The target is the flagellar operon protein from the Terrabacteria group.

Target sequence: MVDNRLIVNHPINPAGKVQKKPAAPDKTDKQGKKVDFKKVLSRQLKEKTGVKFSKHAQNRLVSRNINLTEKDLNQLKNGIKKAEEKGSRDSLIMVNNVAYVVSVENKTVITAIDDSNIKENVFTNIDSAVFM

Starting minibinder: NEEEYYRMSEEEFLRLVEENAKDVELMSVRANKKNKKLRVRIKFKGKQYVSDVSQEMFLRIIFTLGQHGVPIRFVQ

Co-folded model of the target and the binder:
């Protein structure tokens, strides 16, 4: 008569291996947090400004520590509206000390330029500039 | 009309702007699609100065002038 059935039940009783999978999560925690941040940022930028940000523009915001406050996002949204009303195709919109290159046609922020990255050529056919 | 304008290199133009941005009254910009340069004109102390500048130089100029609230107008 083998009571290993009880011992086997003990190792199984945790079902905690399932718990370990989600909880041990050291790999998923960091990876998940990084992915969620980028998706949240992209979604919030679109919601607050009414236009999407290209991956390049998002990377520039992050890498340059350009912190867009709620006020800045609203000013950017209003600047894009002004460019649209003028019939611009590509506009340079200044909010604080950052220039946003915006394709009005594609409703996309192409990049963000501050004083530290001016040499990185980023625009082609700018036909308006809006200062907010 | 062009004889009323003081023409200068883009380097001289940038230096003028960097040194006198607070006194610049207006900037006009005309894009030249054939060579991707921009003709920039500023009004400064009753005189007008013009240069044909690269896109990089244009960005430097507008960052400087934008910090001082100088109006910028694109013309056709």
């Amino acid at each position: 008569m083998v009571d290993n059935r009880l011992i086997v039940n003990h190792p199984i009783n945790p079902a905690g291996k399932v718990q370990k999978k989600p909880a041990a999560p050291d790999k998923t925690d960091k990876q998940g947090k990084k992915v969620d941040f980028k998706k949240v940022l992209s979604r919030q930028l679109k919601e607050k400004t009414g236009v999407k940000f290209s991956k390049h523009a998002q990377n520039r915001l992050v890498s340059r520590n350009i912190n867009l406050t709620e006020k800045d996002l609203n000013q950017l949204k209003n600047g894009i509206k002004k460019a649209e009303e003028k019939g611009s195709r590509d506009s340079l919109i200044m909010v604080n000390n950052v220039a946003y290159v915006v394709s009005v046609e594609n409703k996309t922020v192409i990049t963000a330029i501050d004083d530290s990255n001016i040499k990185e050529n980023v625009f082609t056919n700018i036909d308006s500039a809006v200062f907010m | 009309n062009e004889e009323e304008y003081y023409r200068m290199s883009e380097e001289e133009f940038l230096r003028l702007v960097e040194e006198n941005a607070k006194d610049v009254e207006l900037m006009s910009v005309r894009a030249n699609k054939k060579n991707k340069k921009l003709r920039v004109r500023i009004k400064f102390k009753g005189k007008q100065y013009v240069s044909d500048v690269s896109q990089e130089m244009f960005l430097r100029i507008i960052f400087t002038l934008g910090q001082h609230g100088v109006p910028i107008r694109f013309v056709q």

Every structure here is a prediction, and every binding outcome is computed from those predicted interfaces rather than measured.

Round 1 tries G66V, which is predicted to leave the starting design a poorer binder. G66, in the binder's second helix, only grazes the target's F131. With valine there, the complex cannot be modelled with confidence. Valine branches close to the backbone and sits uneasily in helices, so its shape may be the difficulty. The starting sequence remains the working design.

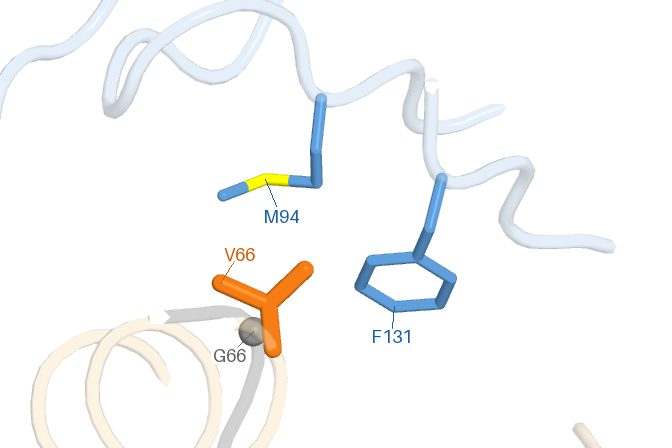
G66V beside target M94 and F131, with the old side chain in gray, the new one in orange and target residues in blue. In every panel, a dashed line is a polar contact in that particular model; a bond that most other predictions lack is treated as absent in the text.

When R60F is introduced in round 2, predicted binding weakens. R60, on the same helix, rests against target I118, while the phenylalanine variant finds no reliable placement. Arginine has a flexible, greasy stem and a charged tip that can stay in water, a combination a rigid ring may not replace. The mutation is dropped.

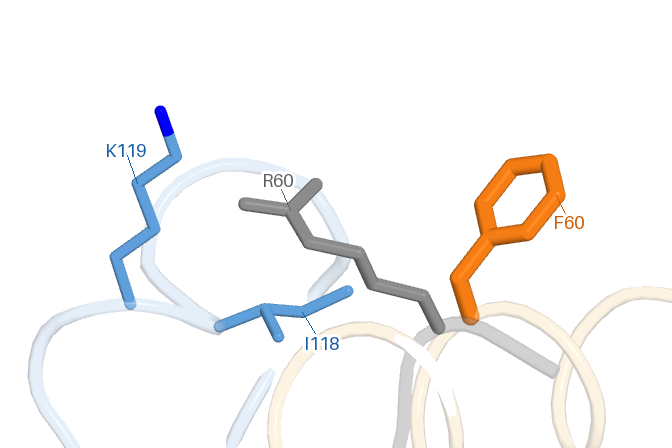
R60F with target I118 and K119.

Round 3 checks Q55T/L59S in silico, and it looks like a downgrade. In the second helix, Q55 lies against target F123, and L59 meets the hydrophobic trio L92, I113 and F123. The variant's position on the target is uncertain. A small, polar serine would plausibly leave that trio poorly covered, though the threonine could also contribute. Neither is kept.

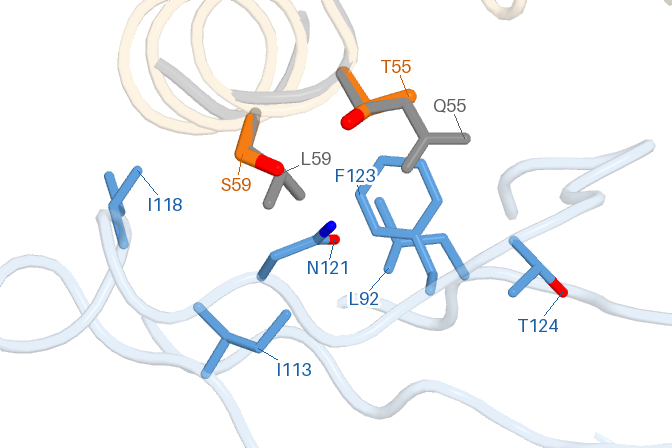
Q55T/L59S overlaid on the earlier design's pose, with target L92, I113, I118 and F123 among the residues shown.

In round 4, the model estimates that L59M/R60F diminishes binding. The pair replaces the leucine facing target L92, I113 and F123 and the arginine facing I118, and no dependable complex emerges. R60F already fares poorly alone, so we learn only that methionine, although hydrophobic, does not rescue it. The working design stays put.

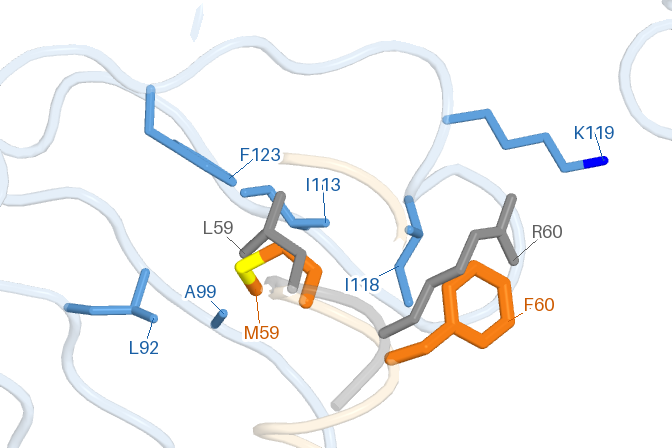
L59M/R60F among target L92, A99, I113, I118, K119 and F123.

Round 5 brings G66H/R73E, predicted to make a better binder. Where glycine only skimmed target F131, H66 lies against both F131 and M94, although binder L59 loses touch with L92. Position 73, in the fifth strand, has no lasting target contact as either residue. Histidine's flat, partly polar ring may suit this spot in a way valine does not, but the charge reversal at 73 is not tested separately. Both mutations enter the working design.

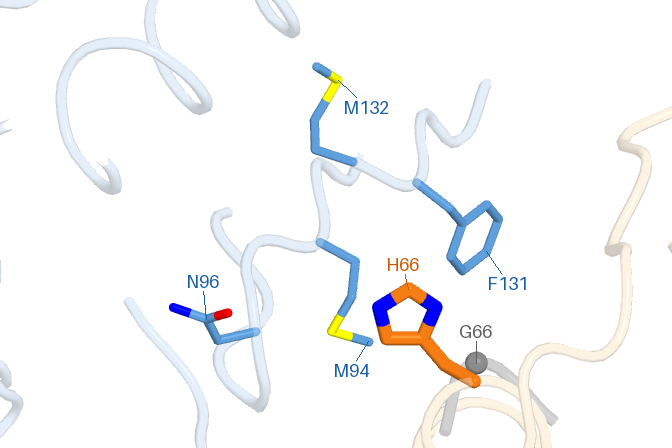
G66H near target M94, N96, F131 and M132.

With Q55S in round 6, predicted binding is essentially unchanged. In the working design, Q55 touches target F123 and hydrogen bonds to its backbone. Serine keeps the touch but not the bond, and binder F63 slips off target V98. That hydrogen bond seems to count for little, perhaps because water can serve the same groups. Q55 stays.

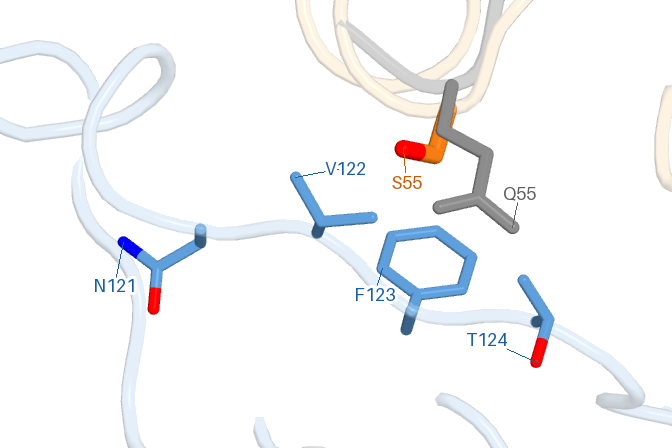
Q55S beside target N121, V122, F123 and T124.

Checked in silico, round 7's F58Y/F74N looks like a large downgrade. Binder F58, in the second helix, sits against target F123, and F74, in the fifth strand, covers I126, D127 and S128. The variant cannot be placed with any certainty. One mutation adds a hydroxyl to a ring and the other trades a ring for a small amide, so either could spoil close packing. Both are discarded.

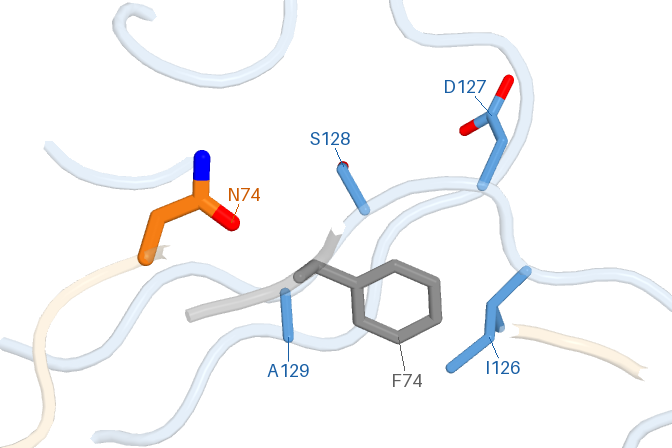
F74N superimposed on the earlier design's pose, with target I126, D127, S128 and A129.

For round 8, the model estimates that L59E/F63L sharply diminishes binding. Binder L59 now contacts target I113, I118 and F123. One helical turn along, F63 spans M94, N97, V98, I113, D114, D115 and I118. No trustworthy arrangement is found for the variant. Burying a charge among hydrophobic residues is usually costly, and leucine probably cannot fill the ring's space, but the two effects cannot be separated. Neither carries forward.

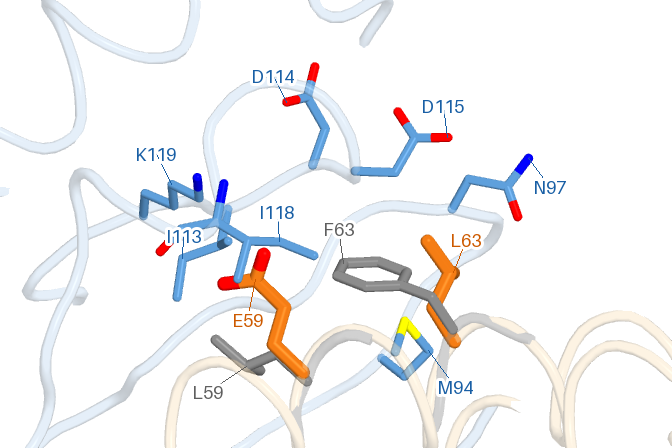
L59E/F63L laid over the earlier design's pose, with target M94, I113, D114 and I118 among the residues shown.

Round 9's Q55E/H66G is predicted to give a poorer binder than the working design. E55 preserves both the contact with target F123 and the hydrogen bond to its backbone. G66 gives up M94 and only brushes F131. The lost contacts point toward the missing histidine ring, though the new charge at 55 may matter too. The pair is set aside.

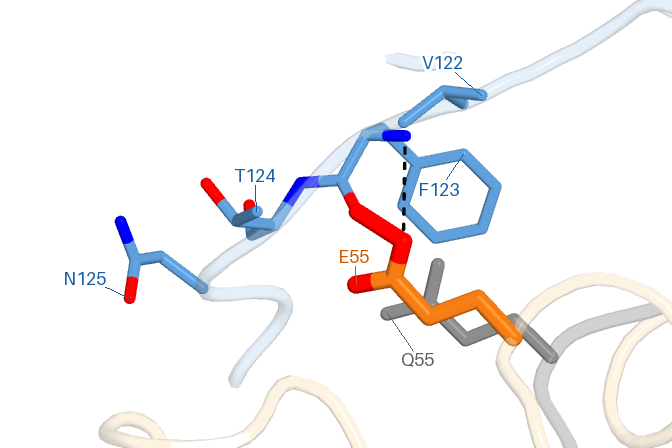
Q55E next to target V122, F123, T124 and N125.

Introducing K36S/H66A in round 10 weakens predicted binding. Binder K36, in a loop, has no consistent partner on the target, and serine there just grazes T124. A66 still meets target F131 but falls short of M94. Although a second mutation again clouds the comparison, both small replacements for H66 lose M94, suggesting that reaching it matters. The working design is unchanged.

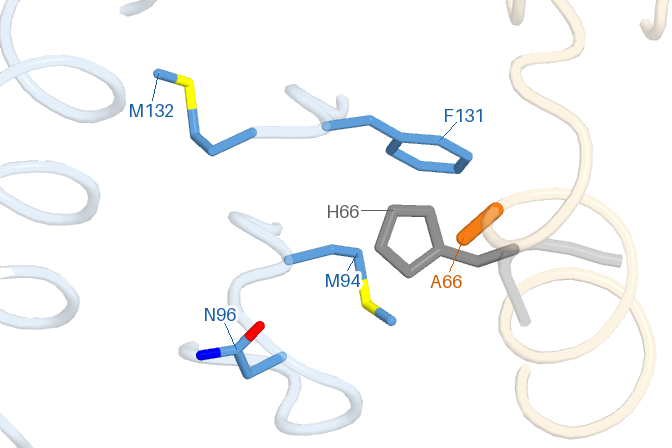
H66A with target M94, N96, F131 and M132.

In round 11, Q55K/R60L looks like a steep downgrade in silico. It replaces the glutamine bonded to target F123's backbone and the arginine lying on I118, leaving the binding arrangement unresolved. Both hydrophobic replacements for R60 have now appeared in variants predicted to be poorer, hinting that arginine offers more than a greasy surface. The lysine may add its own cost, and neither mutation is kept.

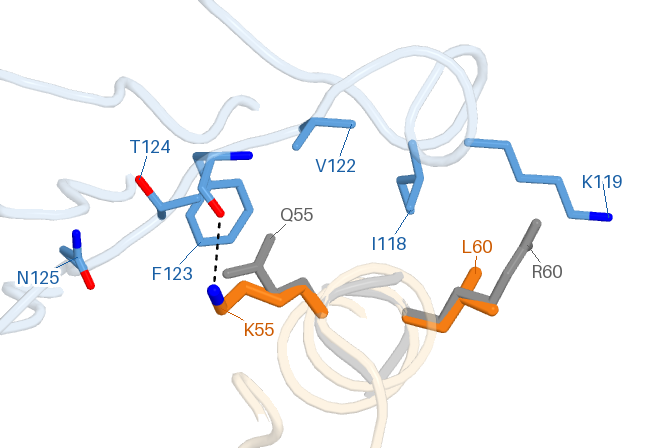
Q55K/R60L near target I118, K119 and V122 through N125.

The model estimates that Q67G, in round 12, boosts binding. This position in the second helix makes only glancing contact with target N97, before and after, and neighbouring H66 actually loses its contact with target F131. The contacts do not explain the gain. Glycine might let the backbone adjust locally, but that is conjecture. Q67G joins the working design.

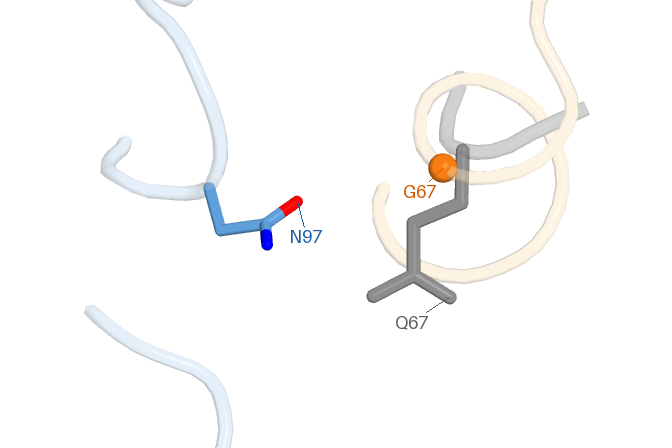
Q67G beside target N97.

Round 13 tests L59Y/F63Y, predicted to leave a much poorer binder. Beforehand, L59 nestles against target I113 and I118, while F63 contacts those two along with M94, N97, D114 and D115. With two tyrosines, the modelled complex is unreliable. Extra bulk and hydroxyls needing partners may be too much for a snug site, though either tyrosine could be responsible. L59 and F63 remain.

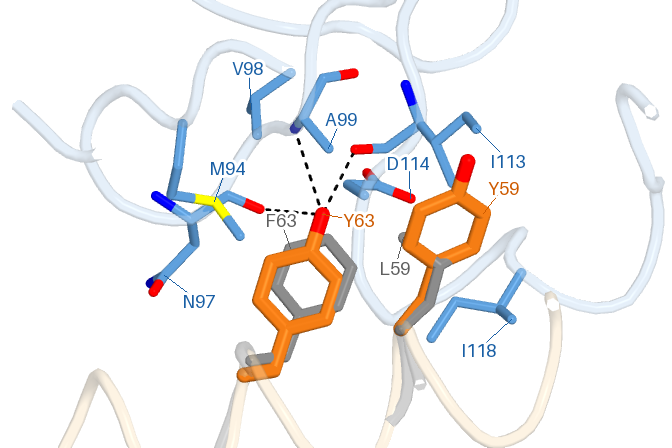
L59Y/F63Y amid target M94, N97, V98, A99, I113, D114 and I118.

When L26K/I72S goes in for round 14, predicted binding improves. Position 26, in the binder's second strand, stays clear of the target. Position 72, in the fifth, touches target F131 as either isoleucine or serine. Binder M27 and V29 now also meet F131, while I62 loses target M94 and F74 loses I126. A smaller residue at 72 may let F131 settle against the second strand, although lysine at 26 could also shift that strand. Both are carried forward.

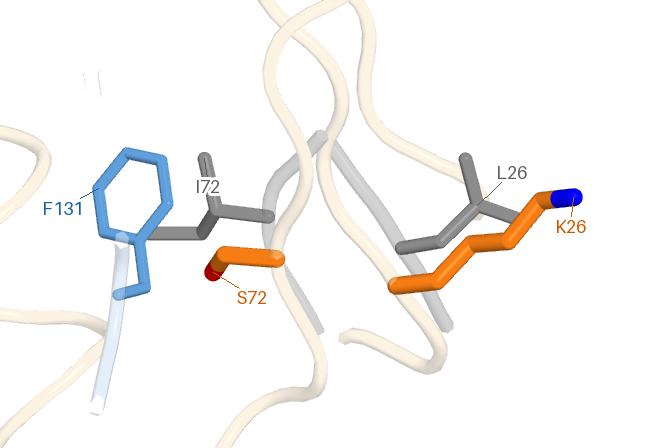
L26K/I72S with target F131.

Round 15's in silico check of H66L/S72E suggests a major downgrade. By now, binder H66 lies against target M94 and N96 and hydrogen bonds to the N96 backbone, while S72 touches F131. The variant has no convincing fit. Leucine's side chain cannot make that bond, and glutamate would put a charge beside an aromatic face, so either could be at fault. The pair is dropped.

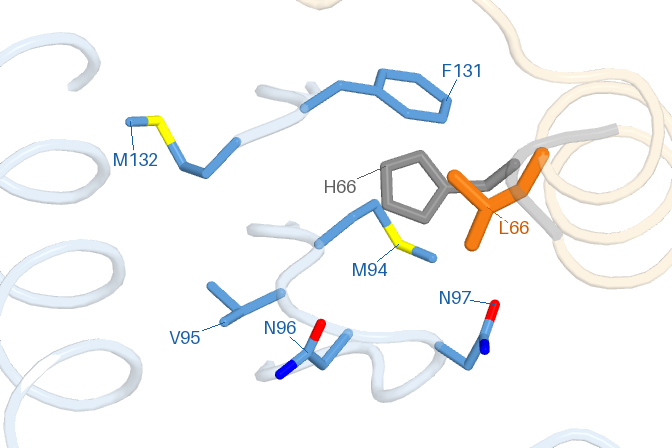
H66L among target M94, V95, N96, N97, F131 and M132.

In round 16, the model estimates that F58I diminishes binding. Binder F58 only lightly touches target L92, I126 and F131, and isoleucine holds no contact at all. Binder Q55, L59 and I62 pick up target I126, L92 and M94 respectively, but E56 loses K119. Since this mutation comes alone, it shows that a lightly touching residue can matter, perhaps because the ring fills space and supports the helix. F58 stays.

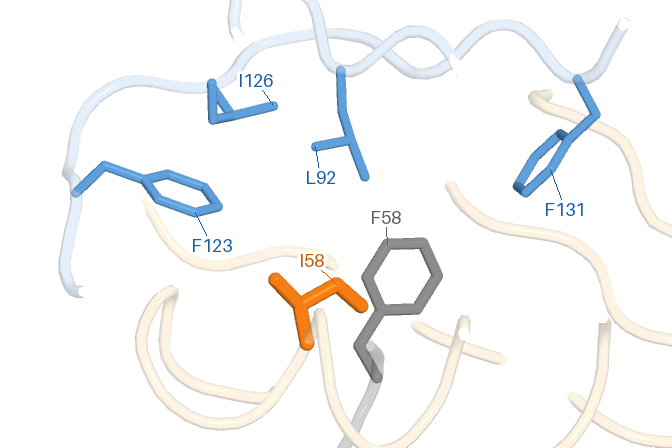
F58I with target L92, F123, I126 and F131.

For round 17, E56P/F63V is predicted to yield a far poorer binder. P56 trades contact with target K119 for a brush with V122. V63 keeps only I118 of the broad patch that phenylalanine covered. Binder L59, I62 and H66 gain contacts with target L92, M94 and F131 respectively, but Q55 and L59 leave F123, and V29 leaves F131. Removing the ring is a likely cause, though proline may also disturb the helix. Neither mutation survives.

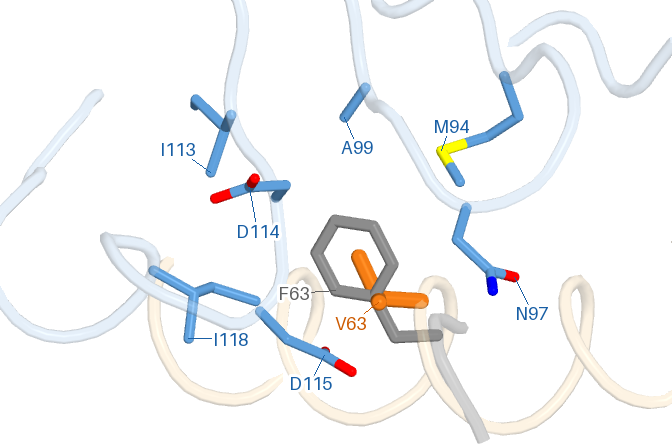
F63V facing target M94, N97, A99, I113, D114, D115 and I118.

Introducing Q55I/T64P in round 18 improves predicted binding. Q55 had been resting on target F123 and hydrogen bonding to N125, whereas I55 lightly skims F123 through I126. Position 64, in the same helix, makes no sustained target contact before or after. Binder L38 gains target I126 and F58 settles onto L92 and F131, while F63 loses I113 and H66 loses its bond to N96. Proline tends to bend helices, so either mutation might drive this repacking. Both are kept.

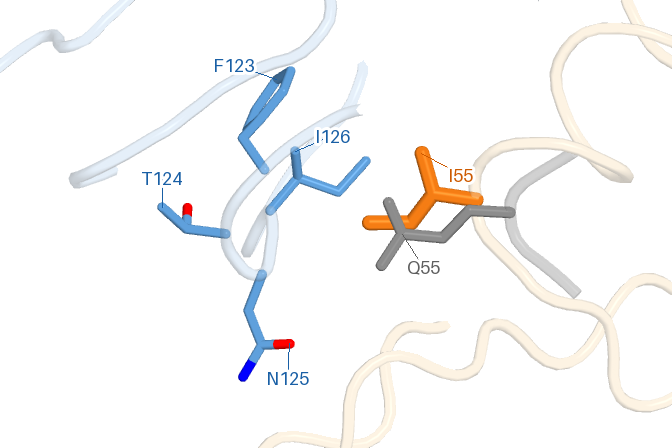
Q55I alongside target F123, T124, N125 and I126.

This working design is the best overall, carrying L26K/Q55I/T64P/G66H/Q67G/I72S/R73E. It is predicted to bind far better than the start, and its interface is modelled with confidence.

Final sequence: NEEEYYRMSEEEFLRLVEENAKDVEKMSVRANKKNKKLRVRIKFKGKQYVSDVSIEMFLRIIFPLHGHGVPSEFVQ

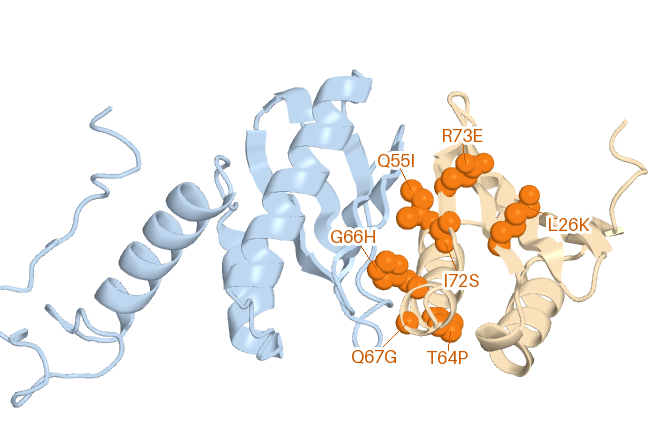
The whole final complex, with the target in pale blue, the binder in pale orange and side chains that differ from the start as orange spheres.

For this target, the predictions favor a largely hydrophobic face on the binder's second helix. F63 covers target M94, N97, V98, D114, D115 and I118, and L59 fits against L92, I113 and I118. Every variant changing either is predicted to be poorer, though each carries two mutations. They also favor phenylalanine at 58 against target L92 and F131, arginine at 60 over I118, and histidine at 66, which joins I62 on M94 and F131.

The binder's strands complete the surface. M27, V29 and a small S72 gather around target F131, L38 meets I126, and the F74 ring covers D127 through A129, while loop residue N35 makes a backbone hydrogen bond to N125. Position 55 appears more forgiving and does not seem to need its hydrogen bond. Glycine at 67 is favored for reasons the contacts leave open.

On this largely paired evidence, the predictions argue against polar, charged or bulkier residues at 59, shrinking or hydroxylating the rings at 58 and 63, a hydrophobic replacement at 60, a tiny or purely aliphatic residue at 66, a charge at 72, and loss of the ring at 74.